Interviewer: The target is the NTF2-related export protein from Rhipicephalus: MAGLRGPDARFHQQADQATKAGEDFARLFYDTLEKRRHLLGNFFLDTANLVWNGNPYCTKEAIGRFYESLPACQTDVICADAQPFRGEFVQGQTAIHVVVAGQIKFSGKRWVPYTESFVLTAQDNVWKIAVDTFRFQEPAPM

The starting binder is a nanobody, with both chains numbered sequentially: QVQLQESGGGLVQAGGSLRLSCAASGNISLAIDPGWYRQAPGKEREFVAAIDMLDNTKYADSVKGRFTISRDNAKNTVYLQMNSLKPEDTAVYYCASLLLKYWGQGTQVTVSS

Modelled complex:
């Protein structure tokens, strides 16, 4: 059977590129969280929203302060998936949905599995987080 | 320590070409939103070109059609191909990781009449 053609082929090529980009972004995000946390706020749009284990944080500044308040941690990404939103659904704006499953260990605590999702979009040719949702998959260690 | 190192600058006559390279070491990734800036003597640093993680490019109006940004993610390297150079392009050229705001030390480009 011949490969994908036309609109389906274009979507699959865009999806493959978005998947790789989303995985690369997630990898950079967790590296920054672990090693350069004072820079993490720059990953967010000014108007970004975070829900972290049920707790909402609005604005880049509040999100940055929240992350700075967390203990030192290590992460282990088990898998990441990403796909673009179709332009017809988001007013022509390119957006990428990323879902991560992994484990996180805060200093002095056990490893805890988590899921995190990002909605990414470009602002002035720089990709940033518009929406972030984080959830422990077990009772929180803290 | 993480560093961005530019190379490929030099002296060239107007109408000529140069290719700049920027290599990153350490844990800086140029796969995500690298860019080029330049600063002429007595002027503020200005944007030249950027490439995002989906390979979308953006250029300053003054260089569109003459400069091309590209990258090789396997080598963690970003390039700026500069064609049809003009004396006005004379500057120190810096590469940057835009998201993390890391800058290189710069490479001099001088375009003579």
């Amino acid at each position: 059977m011949a490969g994908l053609r036309g609109p389906d082929a274009r979507f699959h090529q865009q999806a493959d590129q978005a998947t790789k980009a989303g995985e690369d972004f997630a990898r950079l995000f967790y590296d920054t969280l672990e090693k350069r946390r004072h820079l993490l706020g720059n990953f967010f749009l000014d108007t970004a929203n975070l829900v972290w284990n049920g707790n909402p944080y609005c604005t880049k500044e509040a999100i940055g302060r929240f992350y700075e308040s967390l203990p030192a941690c290590q992460t282990d990404v088990i898998c990441a998936d990403a796909q673009p939103f179709r332009g017809e659904f988001v007013q022509g704006q390119t957006a990428i949905h990323v879902v991560v499953a992994g484990q996180i260990k805060f200093s002095g605590k056990r490893w805890v599995p988590y899921t995190e999702s990002f909605v990414l979009t470009a602002q002035d040719n720089v990709w940033k987080i518009a929406v972030d949702t984080f959830r422990f998959q077990e009772p929180a260690p803290m | 320590q993480v560093q961005l190192q530019e190379s490929g600058g030099g002296l060239v006559q107007a109408g000529g070409s140069l290719r700049l390279s920027c290599a990153a070491s350490g844990n800086i990734s140029l796969a995500i939103d690298p860019g080029w800036y330049r600063q002429a003597p007595g002027k503020e640093r200005e944007f030249v070109a950027a490439i995002d993680m989906l390979d979308n490019t953006k250029y300053a109006d003054s260089v569109k059609g003459r400069f091309t940004i590209s990258r090789d993610n396997a080598k963690n390297t970003v390039y700026l191909q500069m064609n049809s150079l003009k004396p006005e392009d004379t500057a120190v050229y810096y590469c940057a990781s835009l998201l993390l705001k890391y800058w290189g030390q710069g490479t001099q480009v001088t375009v003579s009449s």

Designer: All structures and binding outcomes here are computed rather than measured.

Interviewer: True or false: the p.Ile32Phe/p.Met53Phe/p.Leu54Phe variant is predicted to outperform the starting design.

Designer: False, it falls far behind. In CDR1, binder Ile32 rests against target Asp24, Phe25 and Leu28. In CDR2, Met53 and Leu54 both meet target Trp127. The variant has no reliable pose. Three rings may overcrowd the surface, but no single replacement can be blamed. The starting design remains our template.

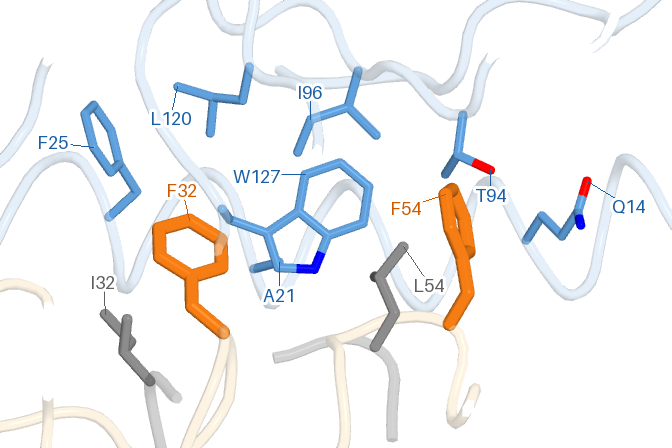
Replacements p.Leu54Phe and p.Ile32Phe near target Ala21, Phe25 and Trp127, with old side chains gray, new ones orange and target residues blue. Dashes in these pictures mark polar contacts in a single prediction; only those that persist from model to model count as bonds in the text.

Interviewer: Good or bad for predicted binding: p.Asp33Asn?

Designer: Neither. In CDR1, Asp33 touches target Val126. Asparagine keeps that contact and reaches Trp127, hydrogen bonding to its backbone, as an amide donor can. However, binder Leu99 loses its backbone hydrogen bond to target Asn42. Gains and losses may cancel, and the template stays.

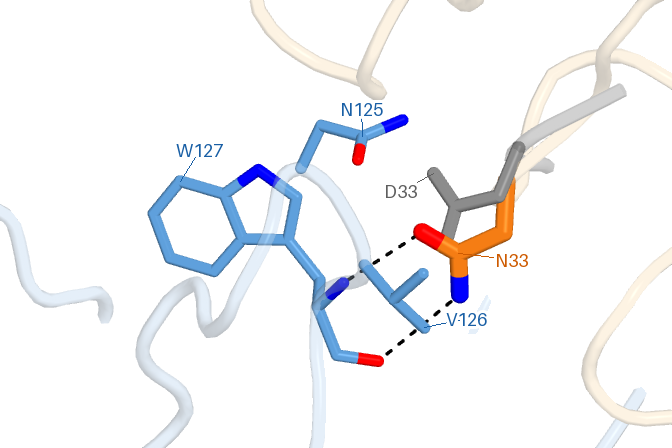
Replacement p.Asp33Asn with target Asn125, Val126 and Trp127.

Interviewer: What does p.Ile32Val/p.Leu54Phe do to the modelled strength of the complex?

Designer: It strengthens it. Val32 keeps isoleucine's three partners with one carbon fewer. Phe54 gives up leucine's backbone hydrogen bond to target Gln17, but still packs against Gln17, Ile96 and Trp127 and adds Ala18 and Ala21. A flat ring plausibly suits those small helical residues. Both replacements enter the template, with the credit undivided.

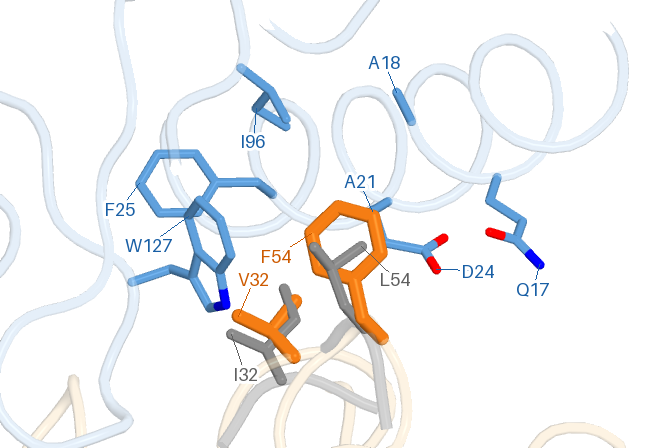
Replacements p.Leu54Phe and p.Ile32Val with target Gln17, Ala18, Ala21, Phe25 and Trp127.

Interviewer: Choose a predicted label for p.Val32Trp/p.Lys58Thr: beneficial, detrimental or neutral.

Designer: Strongly detrimental. No dependable pose emerges. Tryptophan may be too bulky for valine's place against the target helix, while threonine shortens a CDR2 side chain that reached target Asn125. Either could matter, and neither is kept.

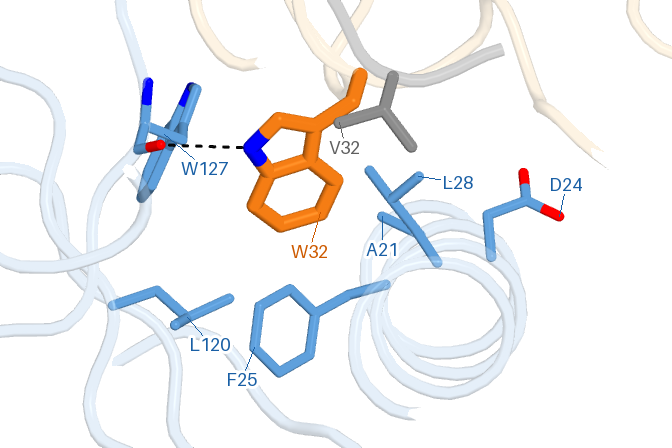
Replacement p.Val32Trp with target Asp24, Phe25, Leu28 and Trp127.

Interviewer: Would p.Ala50Thr outperform the template in the model?

Designer: Yes, it would. Ala50 in CDR2 has no consistent target contact, and threonine only grazes target Asn125. Binder Asp52 picks up packing on Asn125, while binder Asn27 loses its hold on target Asp31. A small polar group may suit the Asn125 loop, though such light contact hardly explains the gain. Thr50 is carried forward.

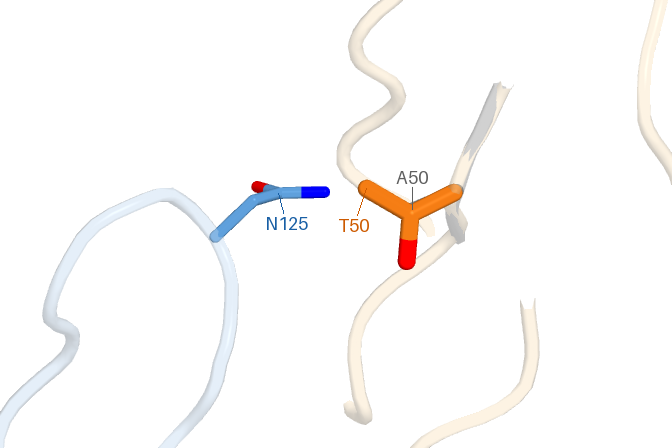
Replacement p.Ala50Thr with target Asn125.

Interviewer: Is p.Thr50Ala/p.Phe54Leu expected to be good or bad for binding?

Designer: Bad. Position 50 brushes target Asn125 either way. Leu54 recovers the backbone hydrogen bond to target Gln17 but lets go of Ala18 and Ala21. That suggests the ring's coverage is worth more than the bond, although removing Thr50 could also account for the drop. The template holds.

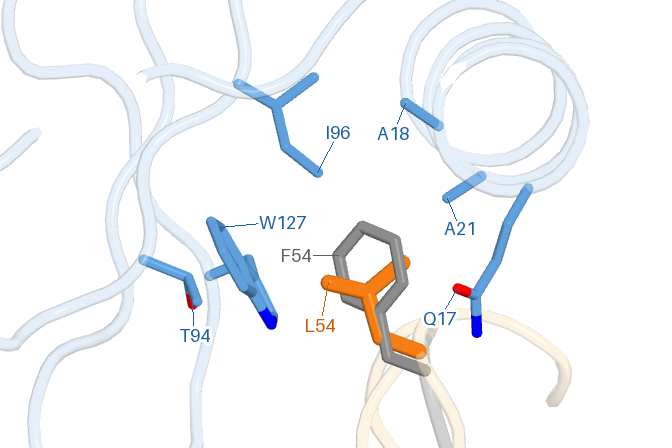
Replacement p.Phe54Leu with target Gln17, Ala18, Ala21, Ile96 and Trp127.

Interviewer: How does p.Ile28Ala/p.Asp33Ser affect the predicted complex?

Designer: It weakens it. In CDR1, Ile28 skims target Arg36, and alanine makes no lasting contact. Position 33 trades a faint touch on target Leu28 for one on Val126. In CDR3, Leu99 loses its bond to target Asn42, Leu100 leaves Thr32, and Lys101 nears the like-charged target Lys60. Trimming CDR1 may unsettle its neighbouring loop, and both replacements are dropped.

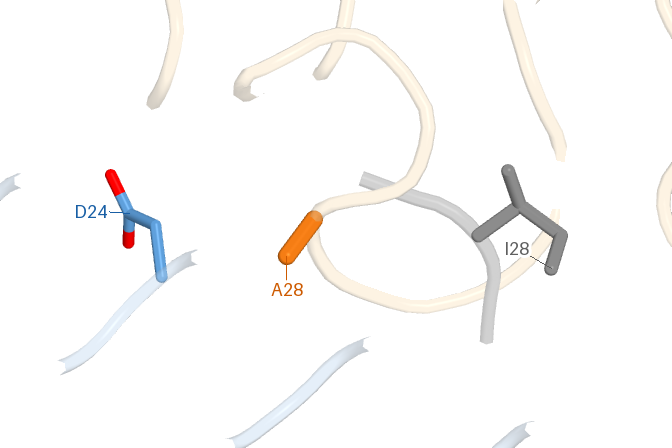
Replacement p.Ile28Ala with target Asp24, the old binder laid onto the new pose.

Interviewer: Which predicted label fits p.Asp33Asn/p.Asp55Gly/p.Asn56Arg?

Designer: Neutral. Asn33 again meets target Val126 and bonds to the Trp127 backbone. In CDR2, position 55 has no regular partner before or after. Position 56 keeps its bond to target Asn125, which uses backbone and so may tolerate another side chain. Binder Leu99 gains target Phe25, but it and Leu98 leave Val126. The template is unchanged.

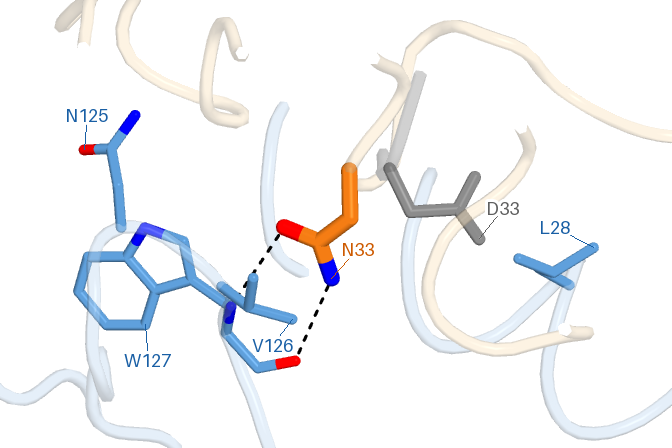
Replacement p.Asp33Asn with target Leu28, Val126 and Trp127.

Interviewer: True or false: p.Asp33Asn alone is predicted to beat the present template.

Designer: False, it does far worse. Where aspartate grazed target Leu28, asparagine touches Trp127, this time without the backbone hydrogen bond. Binder Leu100 loses target Thr32, and binder Tyr102 loses Arg36 and Leu39. The same replacement was neutral in the starting design, so its effect seems to depend on its surroundings. Asp33 stays.

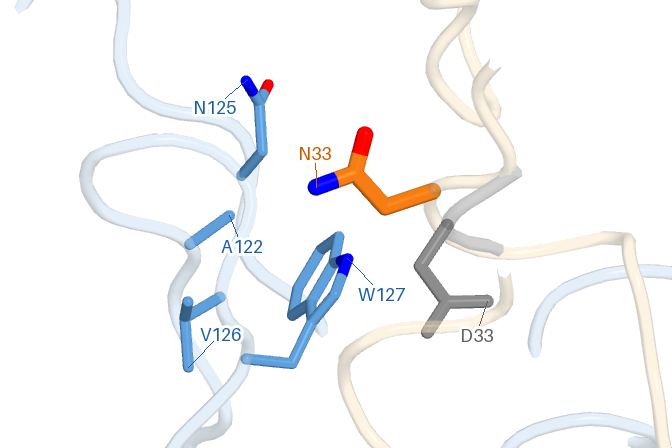
Replacement p.Asp33Asn with target Asn125, Val126 and Trp127, the old binder laid onto the new pose.

Interviewer: Good or bad for modelled binding: p.Val32Ile?

Designer: Bad. Both side chains pack against target Asp24, Phe25 and Leu28, but with isoleucine, binder Ala31 loses target Asp24 and Leu100 loses Thr32. Both contacts first appeared in the variant that introduced valine. The extra carbon may hold the binder slightly off the helix, so Val32 is retained.

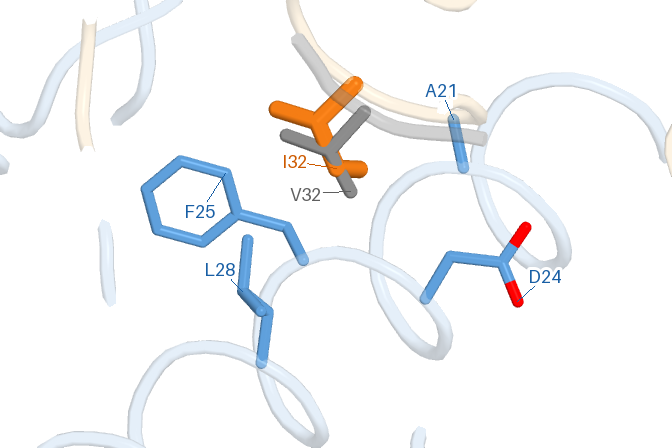
Replacement p.Val32Ile with target Ala21, Asp24, Phe25 and Leu28.

Interviewer: What is p.Asp33Asn/p.Leu99Gly/p.Leu100Ile predicted to do to the complex?

Designer: Weaken it greatly. The model cannot settle on a pose. In the template, Leu99 lies against target Phe43, Val126 and Lys128, and Leu100 against Thr32, Leu39 and Phe43. Glycine removes one hydrophobic side chain and isoleucine reshapes the other, which could undo this patch. But Asn33 alone was already very costly, so the cause is unresolved. None is adopted.

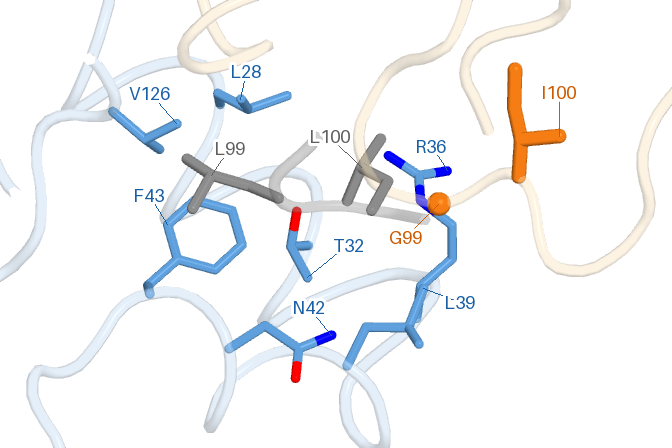
Replacements p.Leu99Gly and p.Leu100Ile with target Leu39, Asn42, Phe43 and Val126, the variant laid onto the earlier design's pose.

Interviewer: In the predictions, is p.Asp33Asn/p.Pro34Val/p.Asp55Gly beneficial, detrimental or neutral?

Designer: Beneficial. Asn33 exchanges aspartate's faint contact with target Leu28 for packing on Val126 and Trp127, plus the Trp127 backbone bond. Binder Leu99 gains target Phe25, although it and Leu98 leave Val126 and Lys101 approaches target Lys60. Positions 34 and 55 make no sustained contact before or after. Removing a proline and adding a glycine may let the loops accommodate Asn33, but neither is tested alone. All three join the template.

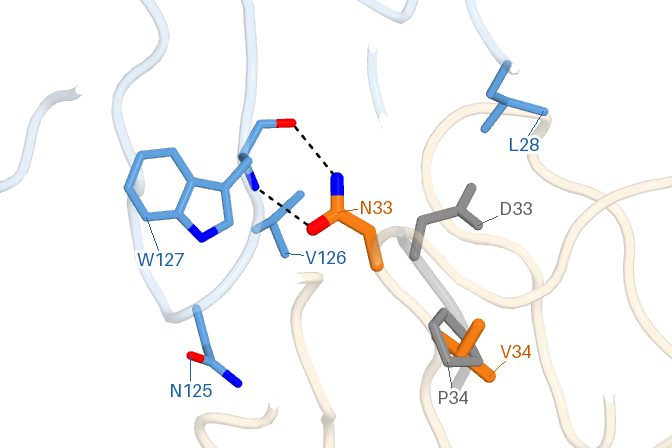
Replacements p.Asp33Asn and p.Pro34Val with target Leu28, Val126 and Trp127.

Interviewer: True or false: p.Asp52Pro/p.Leu98Thr would outperform that template in the model.

Designer: False, it would badly underperform, with no trustworthy pose. Asp52 packs against target Asn125 and Trp127 and hydrogen bonds to the latter. Proline has no polar side chain and constrains the backbone, making it the likelier culprit, since Leu98 only brushes target Val126. Still, the two are not separated, and we keep the template.

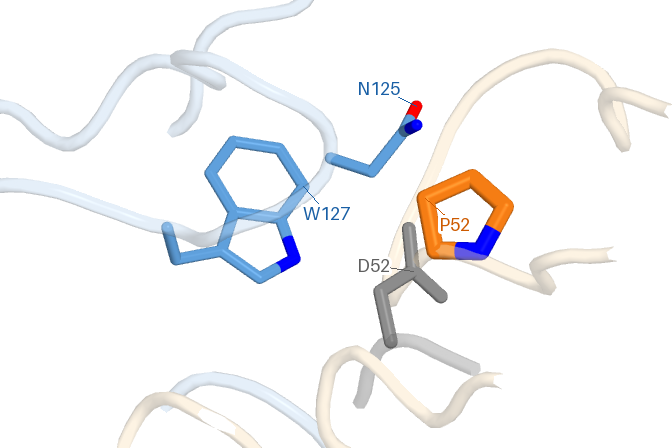
Replacement p.Asp52Pro with target Asn125 and Trp127.

Interviewer: Is p.Asn27His/p.Val32Arg good or bad for predicted binding?

Designer: Very bad, and the binder's placement becomes uncertain. Asn27 in CDR1 has only a glancing contact with target Asp31. Val32 sits against Phe25 and Leu28, where a long, charged arginine probably fits poorly despite nearby Asp24. Every variant with a large residue here has lost its pose, though each carried other changes. Both replacements are discarded.

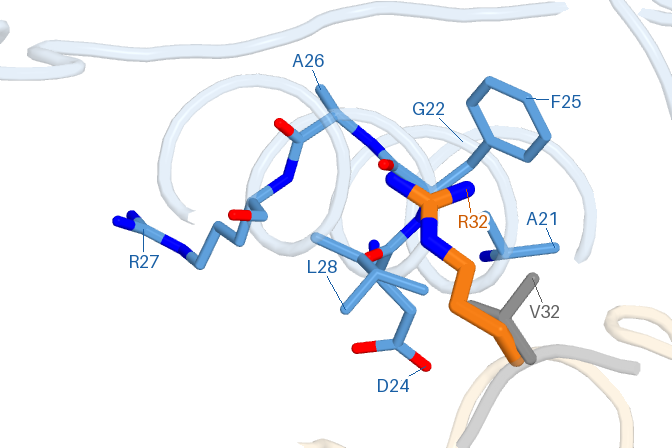
Replacement p.Val32Arg with target Asp24, Phe25 and Leu28, the variant laid onto the earlier design's pose.

Interviewer: What does p.Asn33Asp/p.Thr50Ala/p.Phe54Leu do to the computed strength of the complex?

Designer: It weakens it. Asp33 keeps target Val126 but loses Trp127. Thr50 hydrogen bonds to target Asn125 in this template, whereas alanine merely grazes it, and Leu54 loses Ala18. Binder Asp52 stops packing on Asn125, Asn56 loses its bond there, and Lys58 loses a salt bridge to target Asp124. A looser grip on this loop seems to outweigh a few new contacts elsewhere, so the template stands.

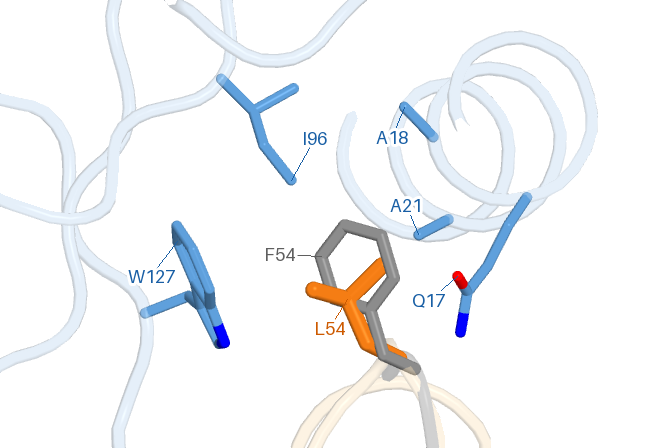
Replacement p.Phe54Leu with target Gln17, Ala18, Ala21, Ile96 and Trp127.

Interviewer: Choose a predicted label for p.Met53Ile/p.Phe54Met/p.Leu99Ser.

Designer: Severely detrimental. Ile53 retains target Ala21 and Trp127 but loses methionine's reach to Phe25. Met54 loses Ala21. Ser99 keeps only Phe43, giving up Phe25, Lys128 and the bond to Asn42. Binder Val32 also leaves Phe25, so uncovering that ring may explain much of the loss. The variant is set aside.

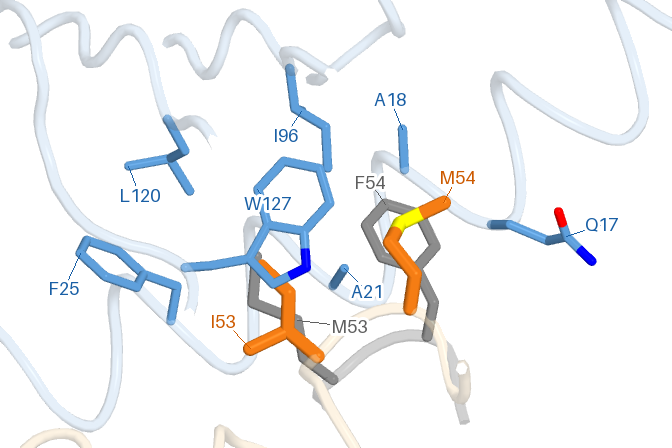
Replacements p.Phe54Met and p.Met53Ile with target Ala21, Phe25, Ile96 and Trp127.

Interviewer: Which design is best overall?

Designer: The one carrying p.Ile32Val/p.Asp33Asn/p.Pro34Val/p.Ala50Thr/p.Leu54Phe/p.Asp55Gly. It is predicted to bind far better than the start, with a confidently modelled interface: QVQLQESGGGLVQAGGSLRLSCAASGNISLAVNVGWYRQAPGKEREFVATIDMFGNTKYADSVKGRFTISRDNAKNTVYLQMNSLKPEDTAVYYCASLLLKYWGQGTQVTVSS

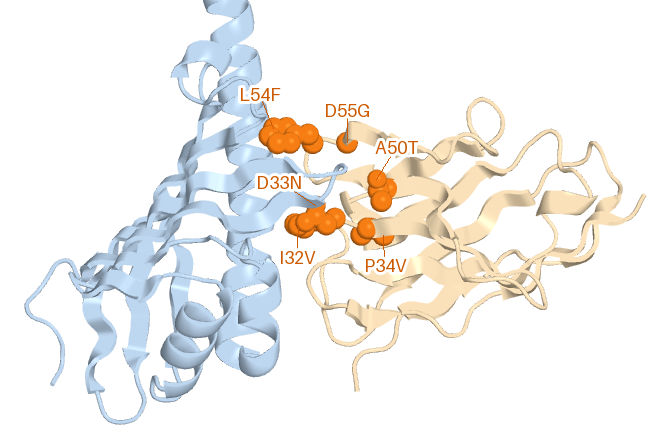
The whole final complex, target pale blue and binder pale orange, with side chains that differ from the start as orange spheres.

Interviewer: What does this target want from a binder?

Designer: The predictions favor closely fitted hydrophobic packing around target Phe25 and Trp127. That means a small valine at binder position 32, a flexible methionine at 53, and a phenylalanine at 54 spreading over target Ala18, Ala21 and Ile96. Binder Leu99 and Leu100 cover target Phe43, with Tyr102 alongside on Arg36 and Leu39.

Around the target's Asp124–Asn125 loop and the strand after it, they favor polar partners: binder Thr50 and Asn56 for Asn125, Asp52 for Trp127, and Lys58 for Asp124. Asn33 can bond to the Trp127 backbone, but it features in a gain only alongside Val34 and Gly55.

They disfavor anything larger than valine at binder position 32 and, less certainly because other replacements came along, proline at 52 and glycine or serine at 99.